Engineer: The target is glycerol-3-phosphate cytidylyltransferase from Pseudomonas: MSGKCVKQKNIMVLCRHVGVLLNYSGLLNEVGYFHVILCSNMKEVLSTVDKTKKIDCFIVDGFRIDSTDKQYIRRLNRRCLIKNFMLIGDLAFGDQPRLFTWAKTHCIPLLGISKQPVSASDLKRYLEIL

The starting nanobody, numbered sequentially along its chain, is: QVQLVESGGGLVQAGGSLRLSCAASGRTSSIRLMGWFRQAPGKEREFVAAIEASSGSTYYADSVKGRFTISRDNAKNTVYLQMNSLKPEDTAVYYCAALAPISLYNRNYFKIYWGQGTQVTVSS

Folding the sequences together gives this model.
């Protein structure tokens, strides 16, 4: 590790596009997160949460509001200590209040909702509360 | 733990071709992905292409699809970027990247390793 401050938080990322997943790794490293778990599909996510005690932030890229993603998030929240969720997708403006309401109703710790592309400064801002 | 050395950069006229190579050494058996990023002066680093170590599946940025081809020798820890139909907009320092676990005993945590970069300049 360089002399720069290394953050000890565990970040998991789900993204189906491997190039974007690689970009997430680089961006997270740039802002000081090196304990990064990268998943390209839900099978890998489920395998990971069975083996992991704590995830400080789970970034879900390509989130779709009318899919099984909400169902999987509820299942994951029950199985593993995930302290925060960050949802990234092409979501209509009106969908955001519905997602926050849904998260509150199901006790899902939703940190935020964002769109692609995500920059290093965006990630720094989103993750600074960790 | 992983060292990356790029080669093949240079000056080329628009419409021309270049082939970049990246040789990985050190703890190479755990590399999950290898790929290329680029950074033009005053711009943020951007993804170009990647190849999965185990499956050989390839991925490209929209700006280079159809012009660039990433490949890997099955027996080697070397990746290649064939860049055809080059444009002045492709001018950048090209960085090889490898995604590998931080630790041998916990392979769930990954770090990106960078090469030193190779300059590609496309003149009009």
């Amino acid at each position: 590790m360089s002399g720069k401050c290394v953050k000890q938080k565990n970040i998991m990322v789900l993204c189906r596009h491997v190039g974007v997943l690689l970009n997430y790794s680089g961006l997270l490293n740039e802002v000081g997160y090196f304990h990064v778990i990268l998943c390209s599909n839900m099978k890998e996510v489920l395998s990971t949460v069975d083996k992991t005690k704590k995830i400080d932030c789970f970034i879900v890229d390509g989130f779709r509001i009318d899919s099984t993603d909400k169902q999987y998030i509820r299942r994951l929240n029950r199985r593993c200590l995930i302290k925060n969720f960050m949802l990234i997708g092409d979501l209509a403006f009106g969908d955001q209040p519905r997602l926050f309401t849904w998260a509150k109703t199901h006790c899902i710790p939703l940190l935020g909702i964002s769109k692609q592309p995500v920059s290093a400064s965006d990630l720094k801002r989103y993750l600074e509360i960790l | 733990q992983v060292q990356l050395v790029e080669s093949g950069g240079g000056l080329v006229q628009a419409g021309g071709s270049l082939r970049l190579s990246c040789a990985a050494s050190g703890r190479t058996s755990s590399i999950r992905l290898m790929g290329w990023f680029r950074q033009a002066p005053g711009k943020e680093r951007e993804f170009v292409a990647a190849i999965e170590a185990s499956s050989g599946s390839t991925y490209y940025a929209d700006s280079v699809k159809g012009r660039f081809t990433i490949s890997r020798d099955n027996a080697k820890n070397t990746v290649y970027l064939q860049m055809n139909s080059l444009k002045p907009e492709d001018t950048a320092v090209y960085y090889c990247a490898a995604l590998a676990p931080i630790s041998l005993y916990n392979r769930n945590y990954f770090k990106i390793y960078w090469g030193q970069g190779t300059q590609v300049t496309v003149s009009s």

Analyst: Every structure and outcome here is a model's prediction, not a measurement.

Engineer: Is it correct to say that Y109L outperforms the starting design?

Analyst: No, predicted binding is on par. In the binder's CDR3, Y109 hydrogen-bonds to target N10 and rests against H35 and I37. Leucine loses N10 but keeps the other contacts, suggesting the hydrogen bond is dispensable here. The starting design remains the current lead.

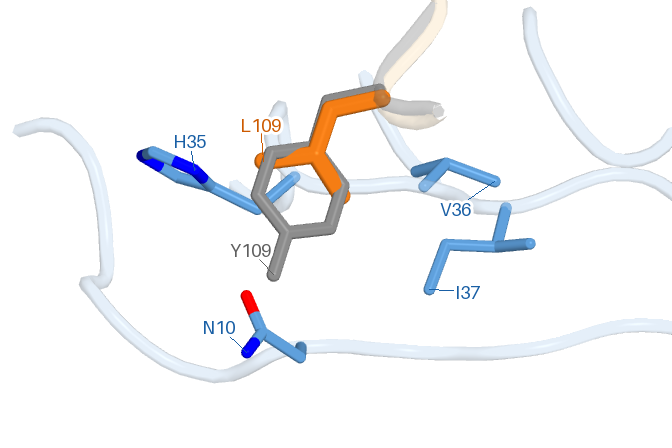
Y109L near target N10, H35 and I37, with the old side chain gray, the new one orange and target residues blue. Only one of the repeated predictions is pictured each time, with dashes for its possible hydrogen bonds; a bond that most other predictions lack is treated as absent in the text.

Engineer: Would R32E/I112P outcompete the current lead?

Analyst: No, it is predicted to lose, and its placement is uncertain. In the lead, CDR1's R32 hydrogen-bonds to the backbone of target L38 and forms a salt bridge with E44, which glutamate could repel. CDR3's I112 lies against target L22, S25, G26 and N29, with a backbone hydrogen bond to N29 that proline might disturb. Either mutation could be responsible.

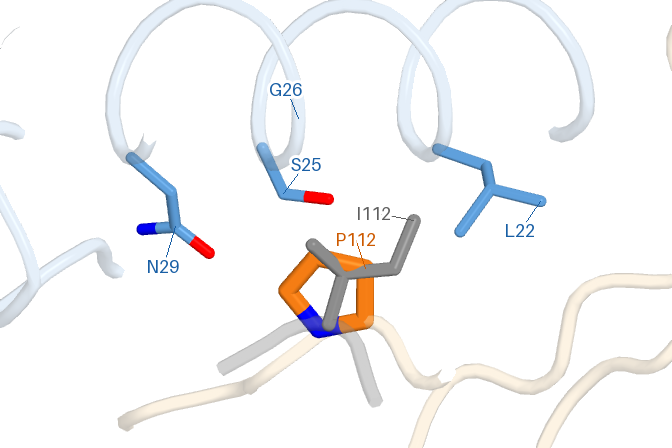
I112P with target L22, S25, G26 and N29.

Engineer: Could E52W/I102F/Y109S boost binding?

Analyst: No, the prediction is weaker binding, without a reliable bound structure. In the lead, CDR2's E52 only grazes target V18, and CDR3's I102 leans on target F34. Larger rings might crowd those spots, while serine at 109 offers little to cover target H35 and I37, but these effects can't be separated.

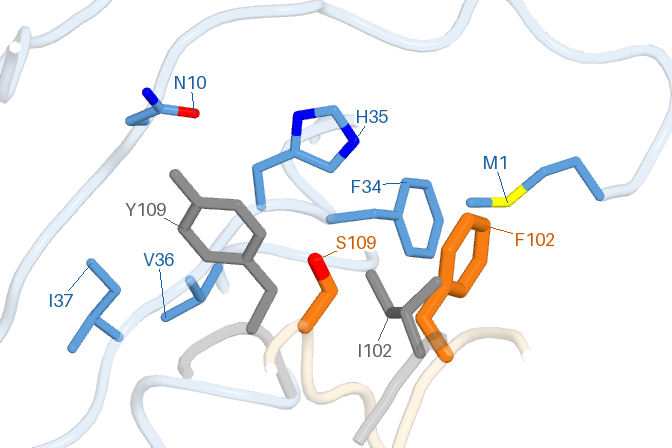
Y109S and I102F, laid onto the earlier design's pose, near target N10, F34, H35 and I37.

Engineer: True or false: Y59V/I102Y/Y109N strengthens binding.

Analyst: False; modelled binding gets weaker, and the complex is again uncertain. Valine shortens CDR2's Y59, which sits against target V18. As in the previous round, 102 becomes aromatic and 109 small and polar, so both are suspects.

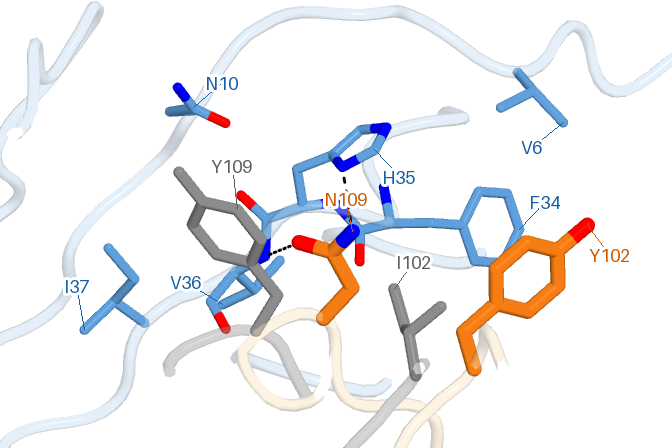
Y109N and I102Y near target N10, F34, H35 and I37.

Engineer: What would you expect R32S to do to binding?

Analyst: Probably weaken it; the model can't place this variant with confidence. Serine is uncharged and presumably too short to replace arginine's bonds to target L38 and E44. As a lone mutation, it shows that the prediction depends on position 32.

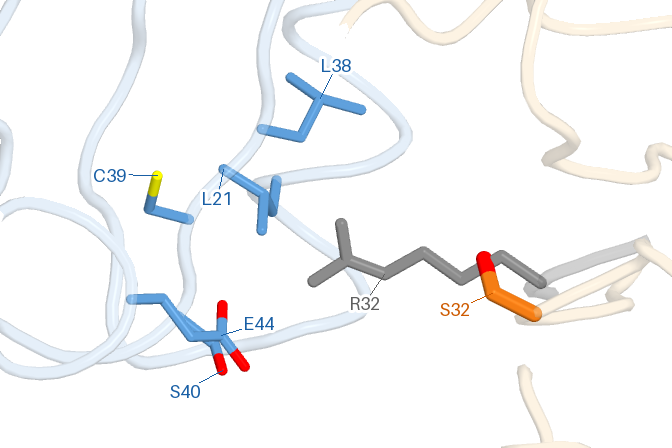
R32S near target L38 and E44.

Engineer: Before I order K111R, does it hurt binding?

Analyst: No, it is predicted to help. Both lysine and arginine at this CDR3 position lie against target F34, so the contacts alone don't explain the gain. Arginine's flat, charged tip may suit the aromatic ring better. K111R joins the current lead.

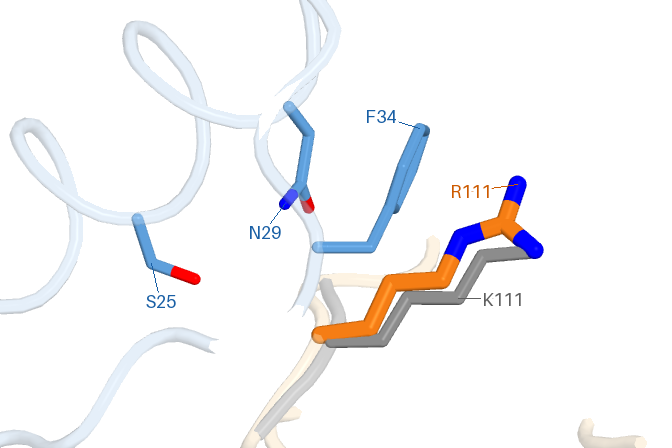
K111R with target S25, N29 and F34.

Engineer: Does N108Q/Y109V/R111E outperform the current lead?

Analyst: No, it is predicted to underperform badly, with no dependable binding position. CDR3's N108 only brushes target V36, I37, K51 and T52, and valine at 109 cannot hydrogen-bond to N10 through its side chain. Glutamate at 111 reverses the charge beside target F34, a plausible but unisolated cause.

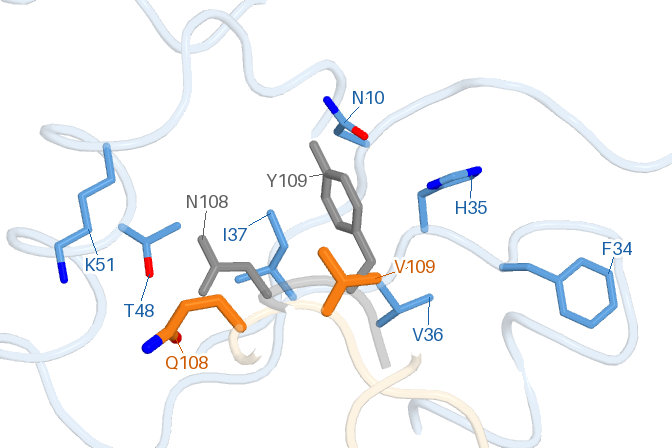
Y109V and N108Q near target N10, H35, I37 and K51.

Engineer: Would L99A/Y109V/I112M outcompete the current lead?

Analyst: Plausibly not; the predictions look evenly matched. Alanine gives up most of CDR3 L99's contact with target L22 and L38. V109 loses N10 but keeps H35 and I37, as leucine did. M112 lies against L22, S25 and N29 without the backbone hydrogen bond, and binder Y59 picks up target G19. Gains may offset losses, and the lead stays.

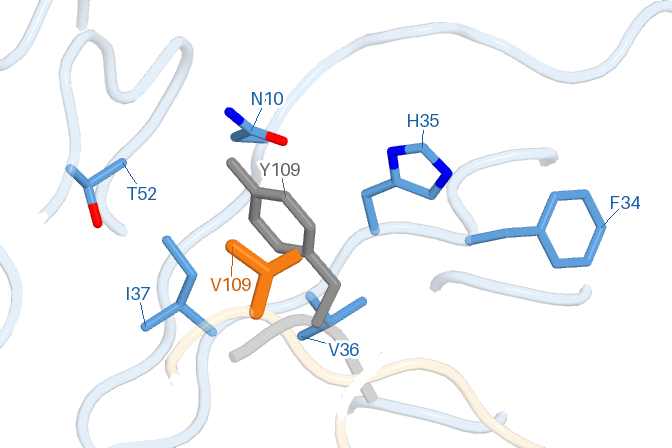
Y109V near target N10, H35 and I37.

Engineer: Could R32K boost binding?

Analyst: No, it likely reduces binding in the model. Lysine keeps the charge but makes no lasting contact with the target, losing both L38 and E44. Arginine's reach and forked hydrogen-bonding tip seem to matter beyond charge alone.

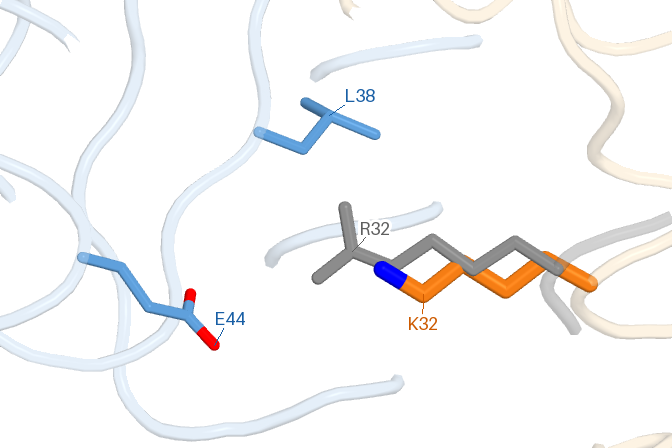
R32K with target L38 and E44.

Engineer: True or false: R32P/N108S/Y109F strengthens binding.

Analyst: False; predicted binding is far weaker, and the pose is unreliable. Proline removes arginine's bonding groups and constrains CDR1, serine shrinks the lightly engaged 108, and phenylalanine drops the hydroxyl at 109. Earlier rounds make losing R32 the main suspect, though the others may contribute.

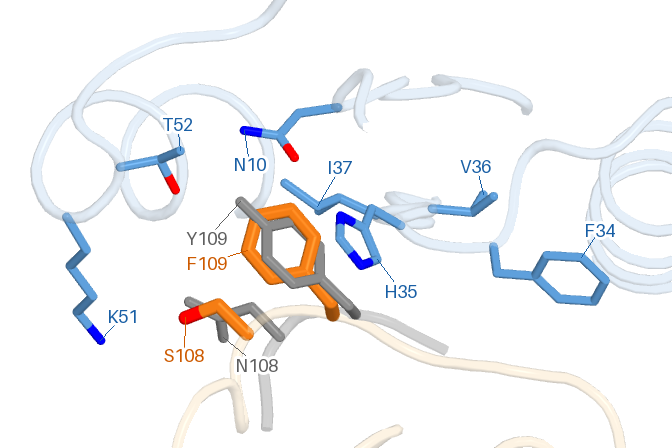
Y109F and N108S near target N10, H35, I37, K51 and T52.

Engineer: What do you expect from L33M/I102S/N108Y?

Analyst: A large predicted gain. In CDR1, M33 keeps leucine's contacts with target V18 and L22. I102, which touches target H35 in the lead, gives way to a serine that hydrogen-bonds to F34's backbone. Y108 settles against target T48, K51 and T52, where a broad ring can cover surface that asparagine only skimmed. Either new interaction could explain the gain, and all three mutations enter the current lead.

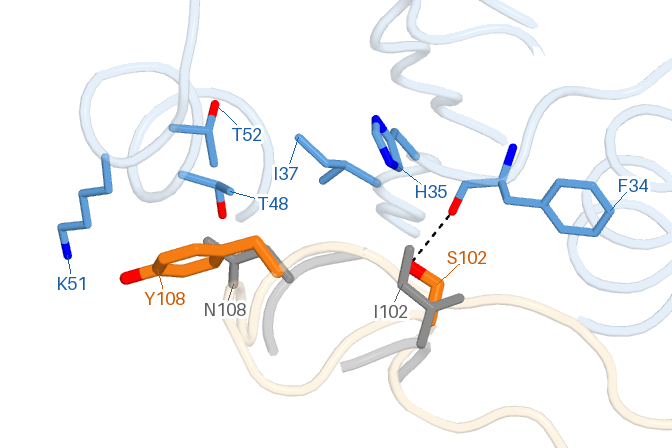
N108Y and I102S with target F34, H35, T48, K51 and T52.

Engineer: Before I order Y109L/F110Y, does it hurt binding?

Analyst: Yes, predicted binding suffers greatly, and no trustworthy complex emerges. In the lead, CDR3's F110 makes a backbone-to-backbone hydrogen bond with target V36, and an added hydroxyl might fit poorly there. Y109L shed its N10 bond harmlessly before, which points toward F110Y, but that was in a different background.

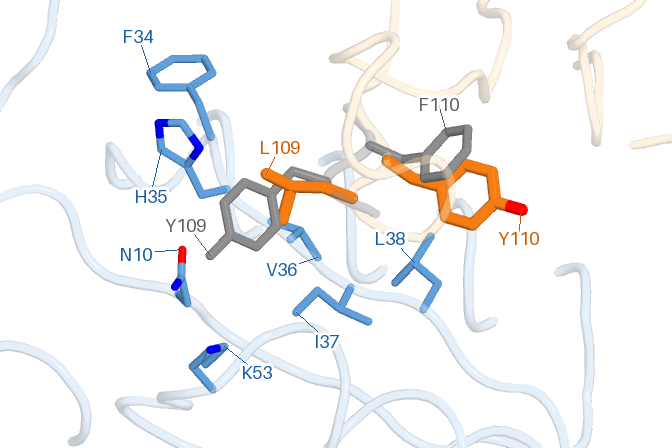
Y109L and F110Y near target N10, H35, V36 and I37.

Engineer: Is it correct to say that S103D/Y105T outperforms the current lead?

Analyst: Yes, in the prediction it does. Neither CDR3 position holds a stable target contact beforehand; afterward D103 just grazes target H35, and T105 still makes none. The contacts explain little, though the loop's shape or charge may matter. Both mutations carry forward.

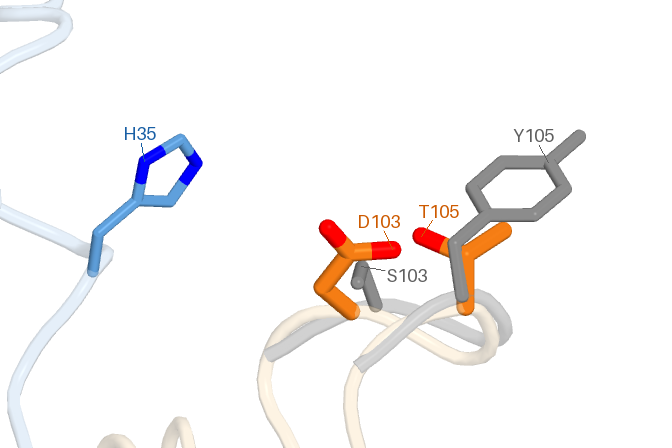
S103D and Y105T with target H35.

Engineer: Would A53P/R111T outcompete the current lead?

Analyst: No, it is predicted to lose by a wide margin. CDR2's position 53 stays clear of the target, though proline could reshape that loop. T111 trades the contact with target F34 for a hydrogen bond to N29. Elsewhere, binder Y109 gains target V36, and R32 regains the E44 salt bridge, which the lead now lacks. Losing F34 may outweigh these, but proline could share the blame.

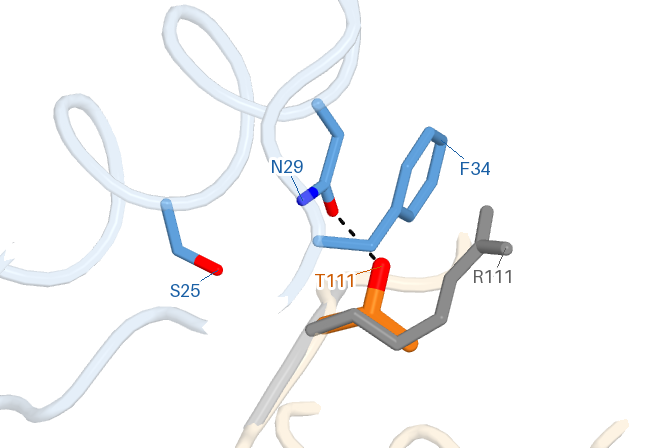
R111T with target S25, N29 and F34.

Engineer: Could Y59T/D103N/F110Y boost binding?

Analyst: No, modelled binding drops sharply. T59 only skims target V18 and G19, N103 loses the light touch on H35, and Y108 loses T48. Y110 keeps its backbone bond to V36 and adds L38, while the R32 salt bridge and Y109's V36 contact appear again. Both variants carrying F110Y fare badly, though neither isolates it.

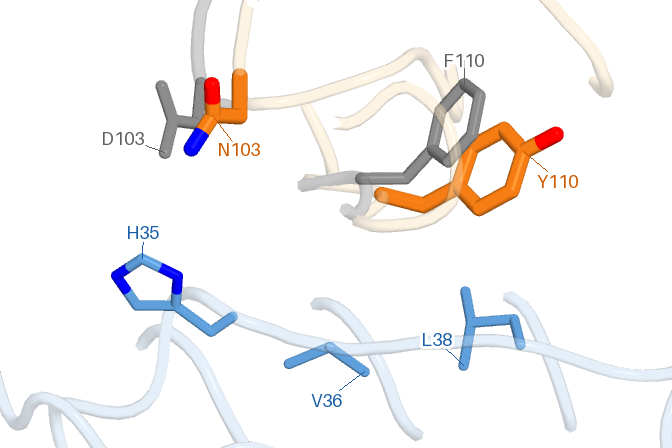
F110Y and D103N with target H35, V36 and L38.

Engineer: True or false: M33W strengthens binding.

Analyst: False; predicted binding gets much weaker. Tryptophan touches target V18 and L22 just as methionine does, and R32 again pairs with E44, so the contacts don't account for the loss. A bulky, rigid ring may fit this helix face less well than leucine or methionine.

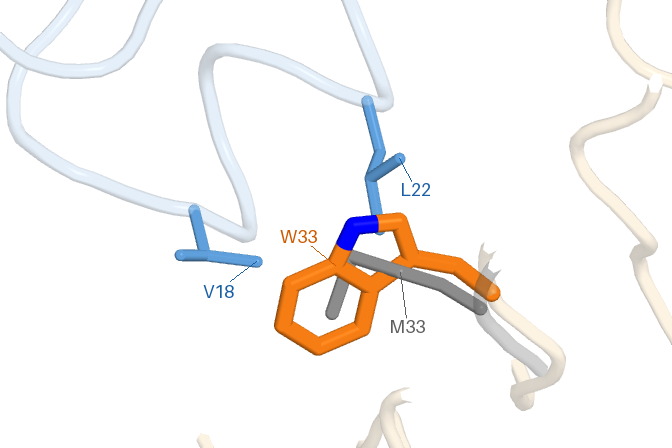
M33W with target V18 and L22.

Engineer: Which design comes out best?

Analyst: The one carrying L33M/I102S/S103D/Y105T/N108Y/K111R. It is predicted to bind far better than the start, with a confidently modelled interface: QVQLVESGGGLVQAGGSLRLSCAASGRTSSIRMMGWFRQAPGKEREFVAAIEASSGSTYYADSVKGRFTISRDNAKNTVYLQMNSLKPEDTAVYYCAALAPSDLTNRYYFRIYWGQGTQVTVSS

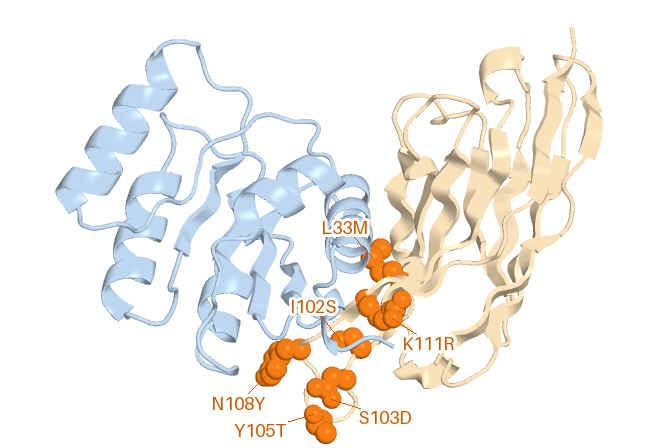
The final complex, with the target pale blue, the binder pale orange and side chains that differ from the start as orange spheres.

Engineer: What does this target want from a binder?

Analyst: The predictions favor nonpolar cover over the target helix around V18, G19 and L22, supplied by binder M33, Y59, L99 and framework F37 and F47, with I112 further along at S25, G26 and N29. They also favor hydrogen bonds to the target's backbone: R32 to L38, S102 to F34 and F110 to V36.

Arginine is preferred over lysine at both 32 and 111, the latter against target F34. Tyrosine at 108, covering target T48, K51 and T52, and serine at 102 arrive with M33 in the large gain, while D103 and T105 help as a pair. Position 109 can tolerate leucine or valine against target H35 and I37.

The predictions argue against replacing R32 or putting tryptophan at 33. From combined mutations only, they also caution against tyrosine at 110, aromatics at 102, smaller residues at 59, and glutamate or threonine at 111. The E44 salt bridge is no guide by itself, since several much poorer variants have it and the best design does not.